# Designing a minibinder against a DUF3232 protein

The target is a DUF3232 domain-containing protein from Acetoanaerobium.

Target sequence: MKKENWATDFLTNLAKIYADDVDVLEIIEDTIDSYGNYVTYVYKMESLRSILKIKLEAEEYKDTVEEMDKTRTKIHNSAIASTKIINRMCESSEIPLFFQGNIEDRVEVAEFIRDIVVNVFQNRRI

Starting binder: MDEERRFFFRLLLLFLDFLILAFRIIDLLEKALRFIMGGGGDEDREEIIRDVDDILRQGRRFQREFEEFFERFRRYLRRRKRR

A model of the two together, with the target as the first chain:
Amino acid sequence: MKKENWATDFLTNLAKIYADDVDVLEIIEDTIDSYGNYVTYVYKMESLRSILKIKLEAEEYKDTVEEMDKTRTKIHNSAIASTKIINRMCESSEIPLFFQGNIEDRVEVAEFIRDIVVNVFQNRRI
Amino acid sequence: MDEERRFFFRLLLLFLDFLILAFRIIDLLEKALRFIMGGGGDEDREEIIRDVDDILRQGRRFQREFEEFFERFRRYLRRRKRR
Repeated sequence: MKKENWATDFLTNLAKIYADDVDVLEIIEDTIDSYGNYVTYVYKMESLRSILKIKLEAEEYKDTVEEMDKTRTKIHNSAIASTKIINRMCESSEIPLFFQGNIEDRVEVAEFIRDIVVNVFQNRRI
Repeated sequence: MDEERRFFFRLLLLFLDFLILAFRIIDLLEKALRFIMGGGGDEDREEIIRDVDDILRQGRRFQREFEEFFERFRRYLRRRKRR
């Protein structure tokens, strides 16, 4: 757990800077939760890769299918939470909210929003 | 833009990168489930394994970028205390 303690220290120090801004404190707490979910998903992807390399028959994948369904649910919930965090951060930064609509093209939508954020960041740097 | 707003924007970009990664993982899991349930060939299996490798590289890059962001923020806090 030594590596994960740096994230807690970072967020604690960030909170000292923004102590009077409730929205930033809420974003910090959500960041900790999202980082924990990310670490879990990376480990599950390593397991999936290892299992697929063995070339098992379909019925031998049963436990893997169950794990994949559980992982999909957890990632979906984490993505929903991340969307809420991003909407709050965009609102705080005077960026139009883009995640209130349909997420069927979710990767493309997220990439589009990311491009908008980069443009805002670059323009405000000038 | 002051350093605090710059760190806020960098944090926002990290959250967006996480969201993109999360959606890519969901899409890959759907593809892998269809392969397992529908019975594909070795070429389909190898494609999914390559996609997992891409996601793992993206995830490890994200982890490094997040840790680097933290180190920059710590240095900023040390400078601020010296003001």

All structures and binding effects here are computed predictions, not measurements.

## The first helix and the aromatic patch

Q: Binder L19, in the first helix, rests against target A79, I86 and F99. Is L19->M predicted to help or hurt?

A: It hurts. Methionine keeps target I86 and F99 but trades A79 for S82 and T83. Branched leucine probably fits better than the longer, more flexible chain.

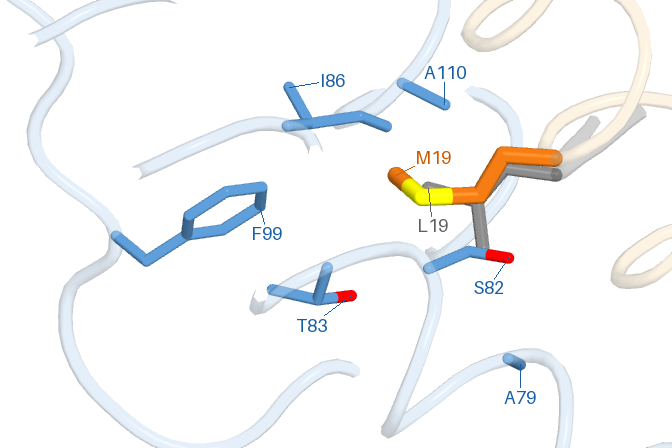
L19->M near target A79, I86 and F99, with the old side chain gray, the new one orange and target residues blue. These views use one predicted model apiece and draw its polar contacts as dashes; the text follows the consensus of the predictions, so the two can differ.

Q: Binder F70, in the second helix, lies against target W6, D9 and F10. Following F70->E, how does predicted binding compare with the starting design?

A: It is far worse, and the mutant cannot be placed reliably on the target. Glutamate likely sacrifices aromatic packing while bringing a negative charge near target D9.

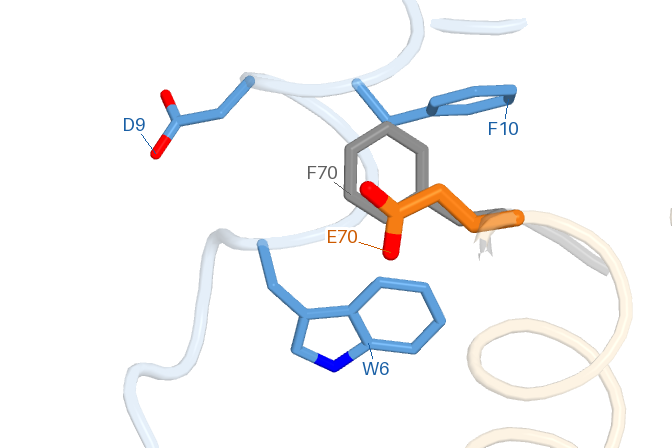
F70->E near target W6, D9 and F10.

## Around target L52

Q: Binder R45, in the second helix, contacts target L52 and K55. How does predicted affinity change with R45->K?

A: It holds steady, so the substitution is dropped. Lysine keeps L52 but loses K55, and binder D42 also loses its salt bridge to K55. Those links seem to matter little.

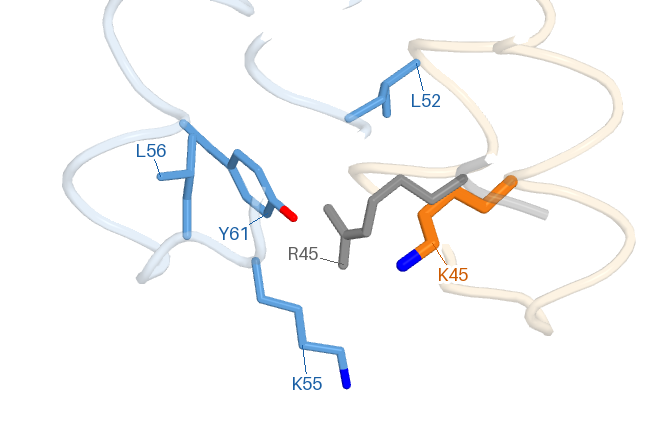
R45->K near target L52 and K55.

Q: In the binder's first helix, I36 contacts target Y61, V65 and M68, while M37 only grazes V65. Is I36->F/M37->R expected to help or hurt?

A: It helps, and this mutant becomes the best design so far. Phenylalanine keeps the old partners and adds target L48 and L52, while arginine forms a salt bridge with target D69. Fuller hydrophobic packing, charge pairing or both could explain the gain.

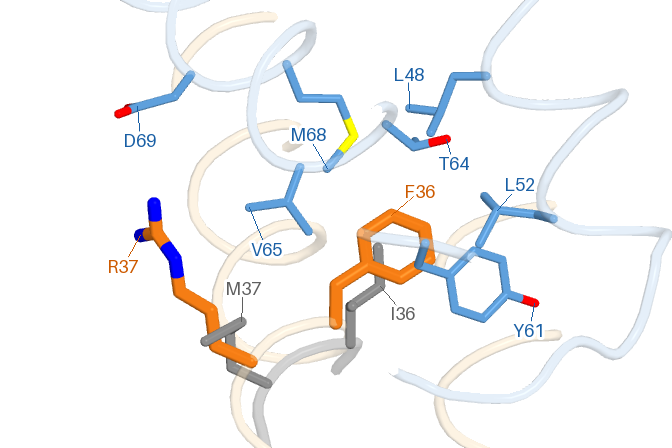
I36->F/M37->R near target L48, L52, Y61, V65, M68 and D69.

## The first helix beside target I86 and V117

Q: Binder L12 nestles among target I86, M89, C90 and V117. Following L12->V, how does modelled binding compare with the best design so far?

A: It is worse. Valine reaches only M89, so it is probably too short to fill this hydrophobic pocket.

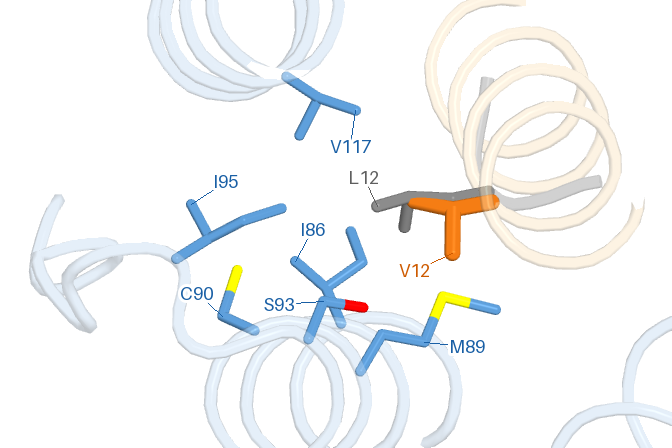
L12->V near target I86, M89, C90 and V117.

Q: Binder I20 contacts target A110, E111 and R114. Binder R45 touches target L52 and K55 and hydrogen-bonds to the L52 backbone. What happens to predicted affinity with I20->F/R45->K?

A: It falls. Lysine keeps its links to L52, but phenylalanine loses the old partners and merely brushes target I113. Since R45->K alone changed little earlier, a poorly fitting ring at position 20 is the likelier cause.

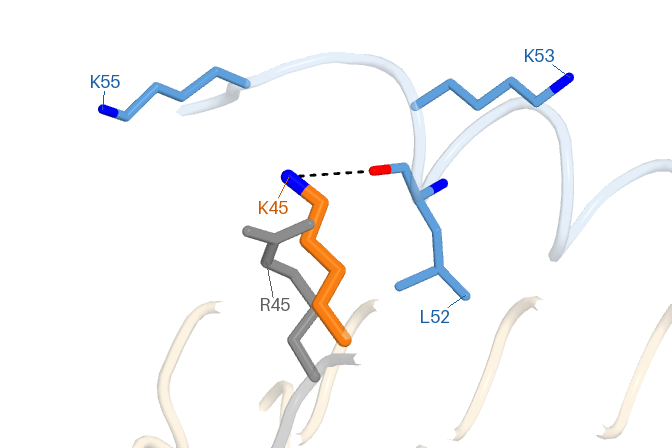
R45->K near target L52, K53 and K55.

Q: Binder L13 lies against target R114, V117 and V118. Is L13->N predicted to help or hurt?

A: It hurts. Asparagine makes only glancing contact with R114 and V117. Its polar amide probably suits this largely nonpolar surface poorly, and it is also less favorable in a helix.

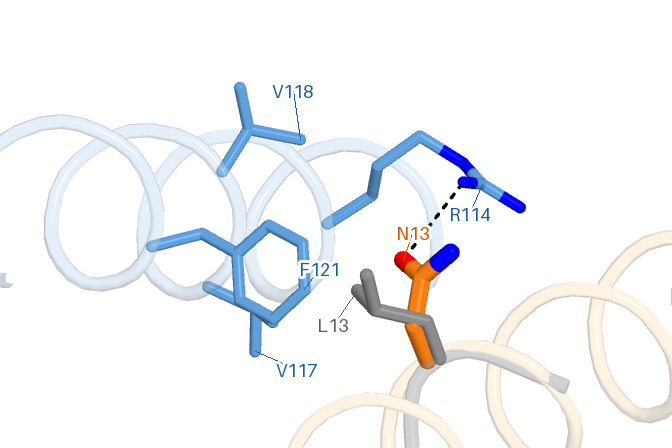
L13->N near target R114, V117 and V118.

Q: Binder L13 has those same partners, and binder F73, in the second helix, touches target F10. Following L13->I/F73->V, how does computed binding compare with the best design so far?

A: It is comparable, and neither substitution is kept. Isoleucine retains target V117 and V118, while valine touches target F10 and L14. Both positions stay hydrophobic, which may explain the tolerance.

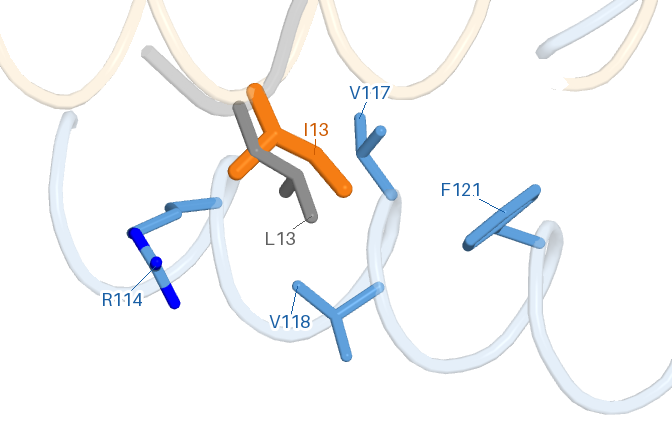
L13->I near target R114, V117 and V118.

Q: Binder F15 sits against target D30, T31, I85 and I86. How does predicted affinity respond to F15->E?

A: It rises, and E15 joins F36 and R37 in the best design so far. Glutamate hydrogen-bonds to target T31, S34 and S82 while still contacting I85 and I86. The likely reason is that its carboxylate can pair with hydroxyl groups, which the ring could not do.

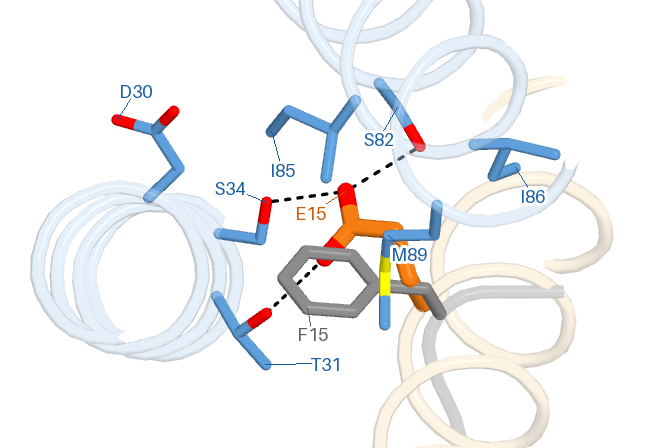
F15->E near target T31, S34, S82, I85 and I86.

## Around target M68, F10 and M45

Q: Binder A32, in the first helix, touches target M68. Is A32->Q expected to help or hurt?

A: It hurts. Glutamine still touches only M68, and binder F36 loses contact with target T64. The larger polar side chain may disturb nearby packing without gaining a hydrogen bond to the target.

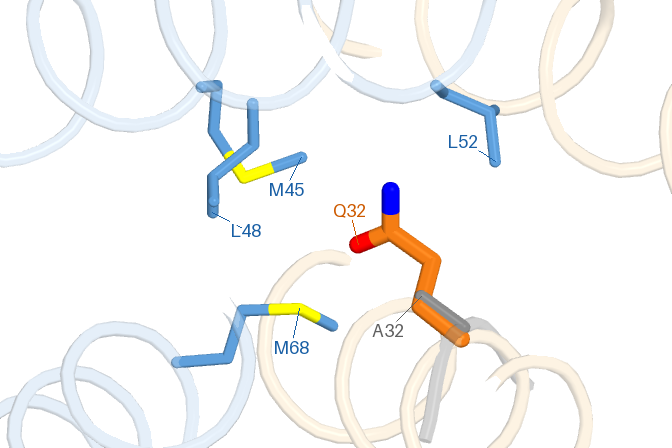
A32->Q near target M45, L48, L52 and M68.

Q: In the best design so far, binder F73 contacts target L14. Following F73->Y, how does predicted binding compare?

A: It is about the same, so F73 stays. Tyrosine contacts target F10 and L14 and hydrogen-bonds to target Y18. The added bond may only replace one the hydroxyl would make with water.

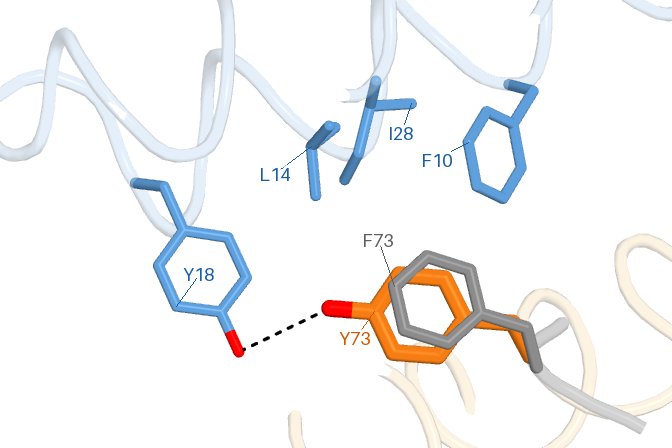
F73->Y near target F10, L14 and Y18.

Q: Binder L13 contacts target R114, V117 and V118, and binder V52, in the second helix, contacts target M45 and R49. How does predicted affinity change with L13->A/V52->F?

A: It holds steady, and neither substitution is carried forward. Alanine only skims R114 and V118, while phenylalanine adds target L48 and L52. A loss and a gain may cancel, or position 13 may need nonpolar character more than bulk.

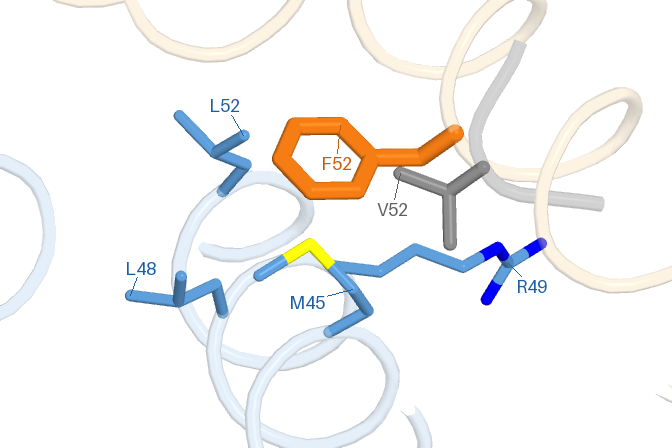
V52->F near target M45, L48, R49 and L52.

## Along the binder's first helix

Q: Binder F18 lies against target S34, Y38, S78 and S82. Is F18->A predicted to help or hurt?

A: It helps, and A18 is kept in the best design so far. Alanine touches only target Y38, which now also meets binder A22, and binder E4 gains a hydrogen bond to target Y18. The ring may have crowded this serine-lined site, where binder E15 also reaches, though the contacts alone do not settle the cause.

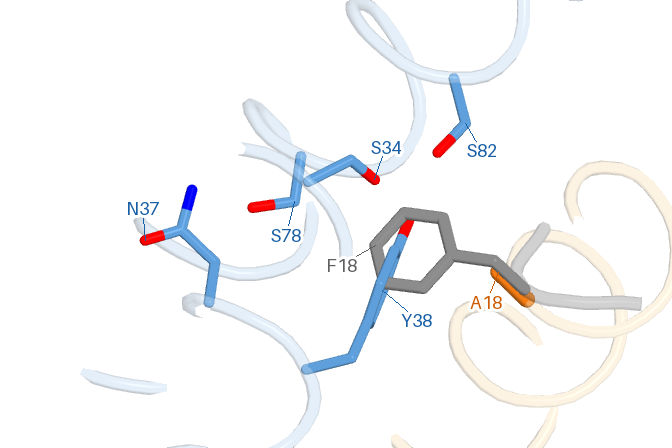
F18->A near target S34, Y38, S78 and S82.

Q: Binder E15 hydrogen-bonds to target S34 and S82 and contacts I85 and I86. Binder F62, in the second helix, touches target Y35. Following E15->V/F62->L, how does modelled binding compare with the best design so far?

A: It is far worse. Valine touches target T31 and I86 but cannot make those hydrogen bonds, and leucine finds no lasting target contact. Losing the bonds fits the earlier gain from glutamate, but the lost aromatic contact may contribute too.

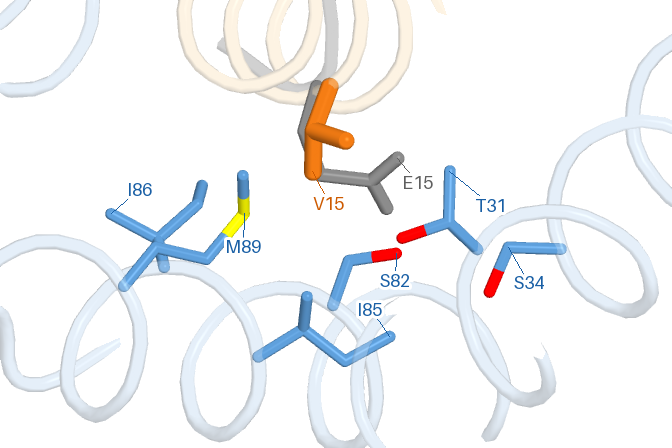
E15->V near target T31, S34, S82, I85 and I86.

Q: Binder I26 contacts target I75 and H76. What happens to predicted affinity with I26->L?

A: It holds steady, so I26 remains. Leucine keeps I75 and exchanges H76 for target R72. The site seems to accept either of these equally sized hydrophobic side chains.

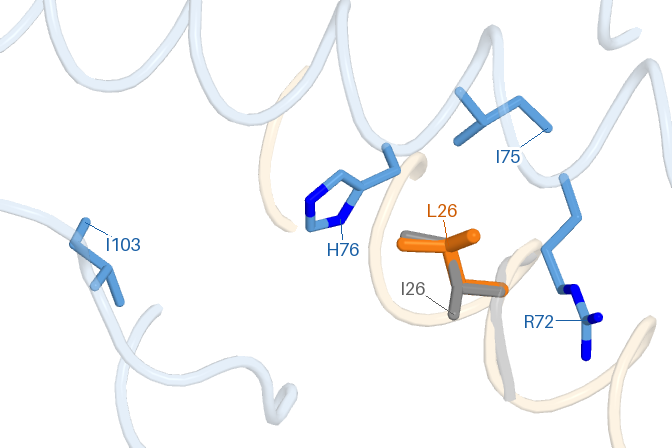
I26->L near target R72, I75 and H76.

Q: Binder F8 rests against target V24. Is F8->N expected to help or hurt?

A: It hurts greatly. Asparagine leaves V24 and only grazes target M89, while binder E4 loses its hold on target Y18 and binder L11 loses target T31. The ring may help seat this end of the helix, which would make it more important than its sparse contacts suggest.

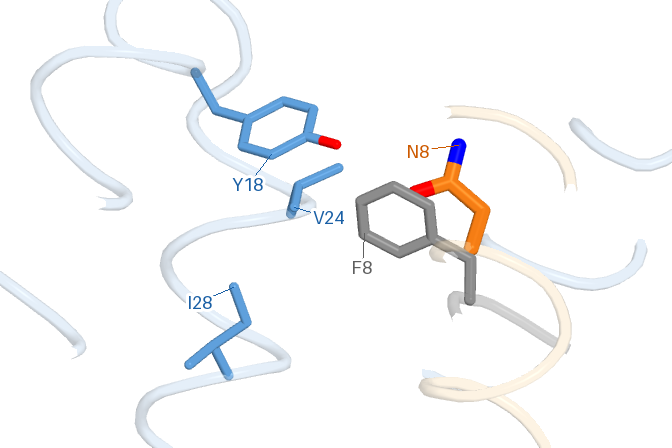
F8->N near target Y18, V24 and I28.

## What this target wants from a binder

The best design overall carries F15->E/F18->A/I36->F/M37->R. It is predicted to bind far better than the starting design, with a confidently modelled interface.

Final binder: MDEERRFFFRLLLLELDALILAFRIIDLLEKALRFFRGGGGDEDREEIIRDVDDILRQGRRFQREFEEFFERFRRYLRRRKRR

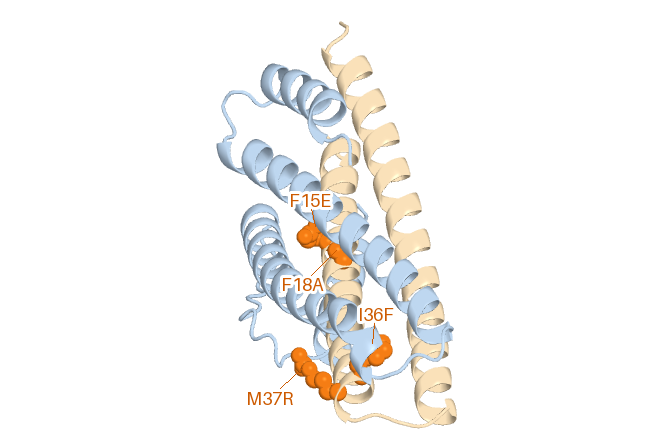
The final complex, with the target pale blue, the binder pale orange and side chains that differ from the start shown as orange spheres.

The predictions favor hydrophobic anchors on both binder helices: phenylalanine at 8 against target V24, phenylalanine at 70 against target W6 and F10, and leucines at 12 and 19 around target I86. Binder F36 among target L48, L52 and Y61 and binder R37 opposite target D69 are favored as a pair.

Near target S34 and S82, they favor a hydrogen-bonding glutamate at binder position 15 and a small alanine at 18. Binder positions 26, 45 and 73 tolerate conservative substitutions, and position 13 appears to accept several nonpolar side chains.

In the binder, the predictions argue against glutamate at 70, asparagine at 8 or 13, valine at 12, methionine at 19, glutamine at 32 and probably phenylalanine at 20. They also disfavor giving up E15 and F62 together. Extra contacts alone do not guarantee better predicted binding, so match each side chain's size and polarity to the surface it faces.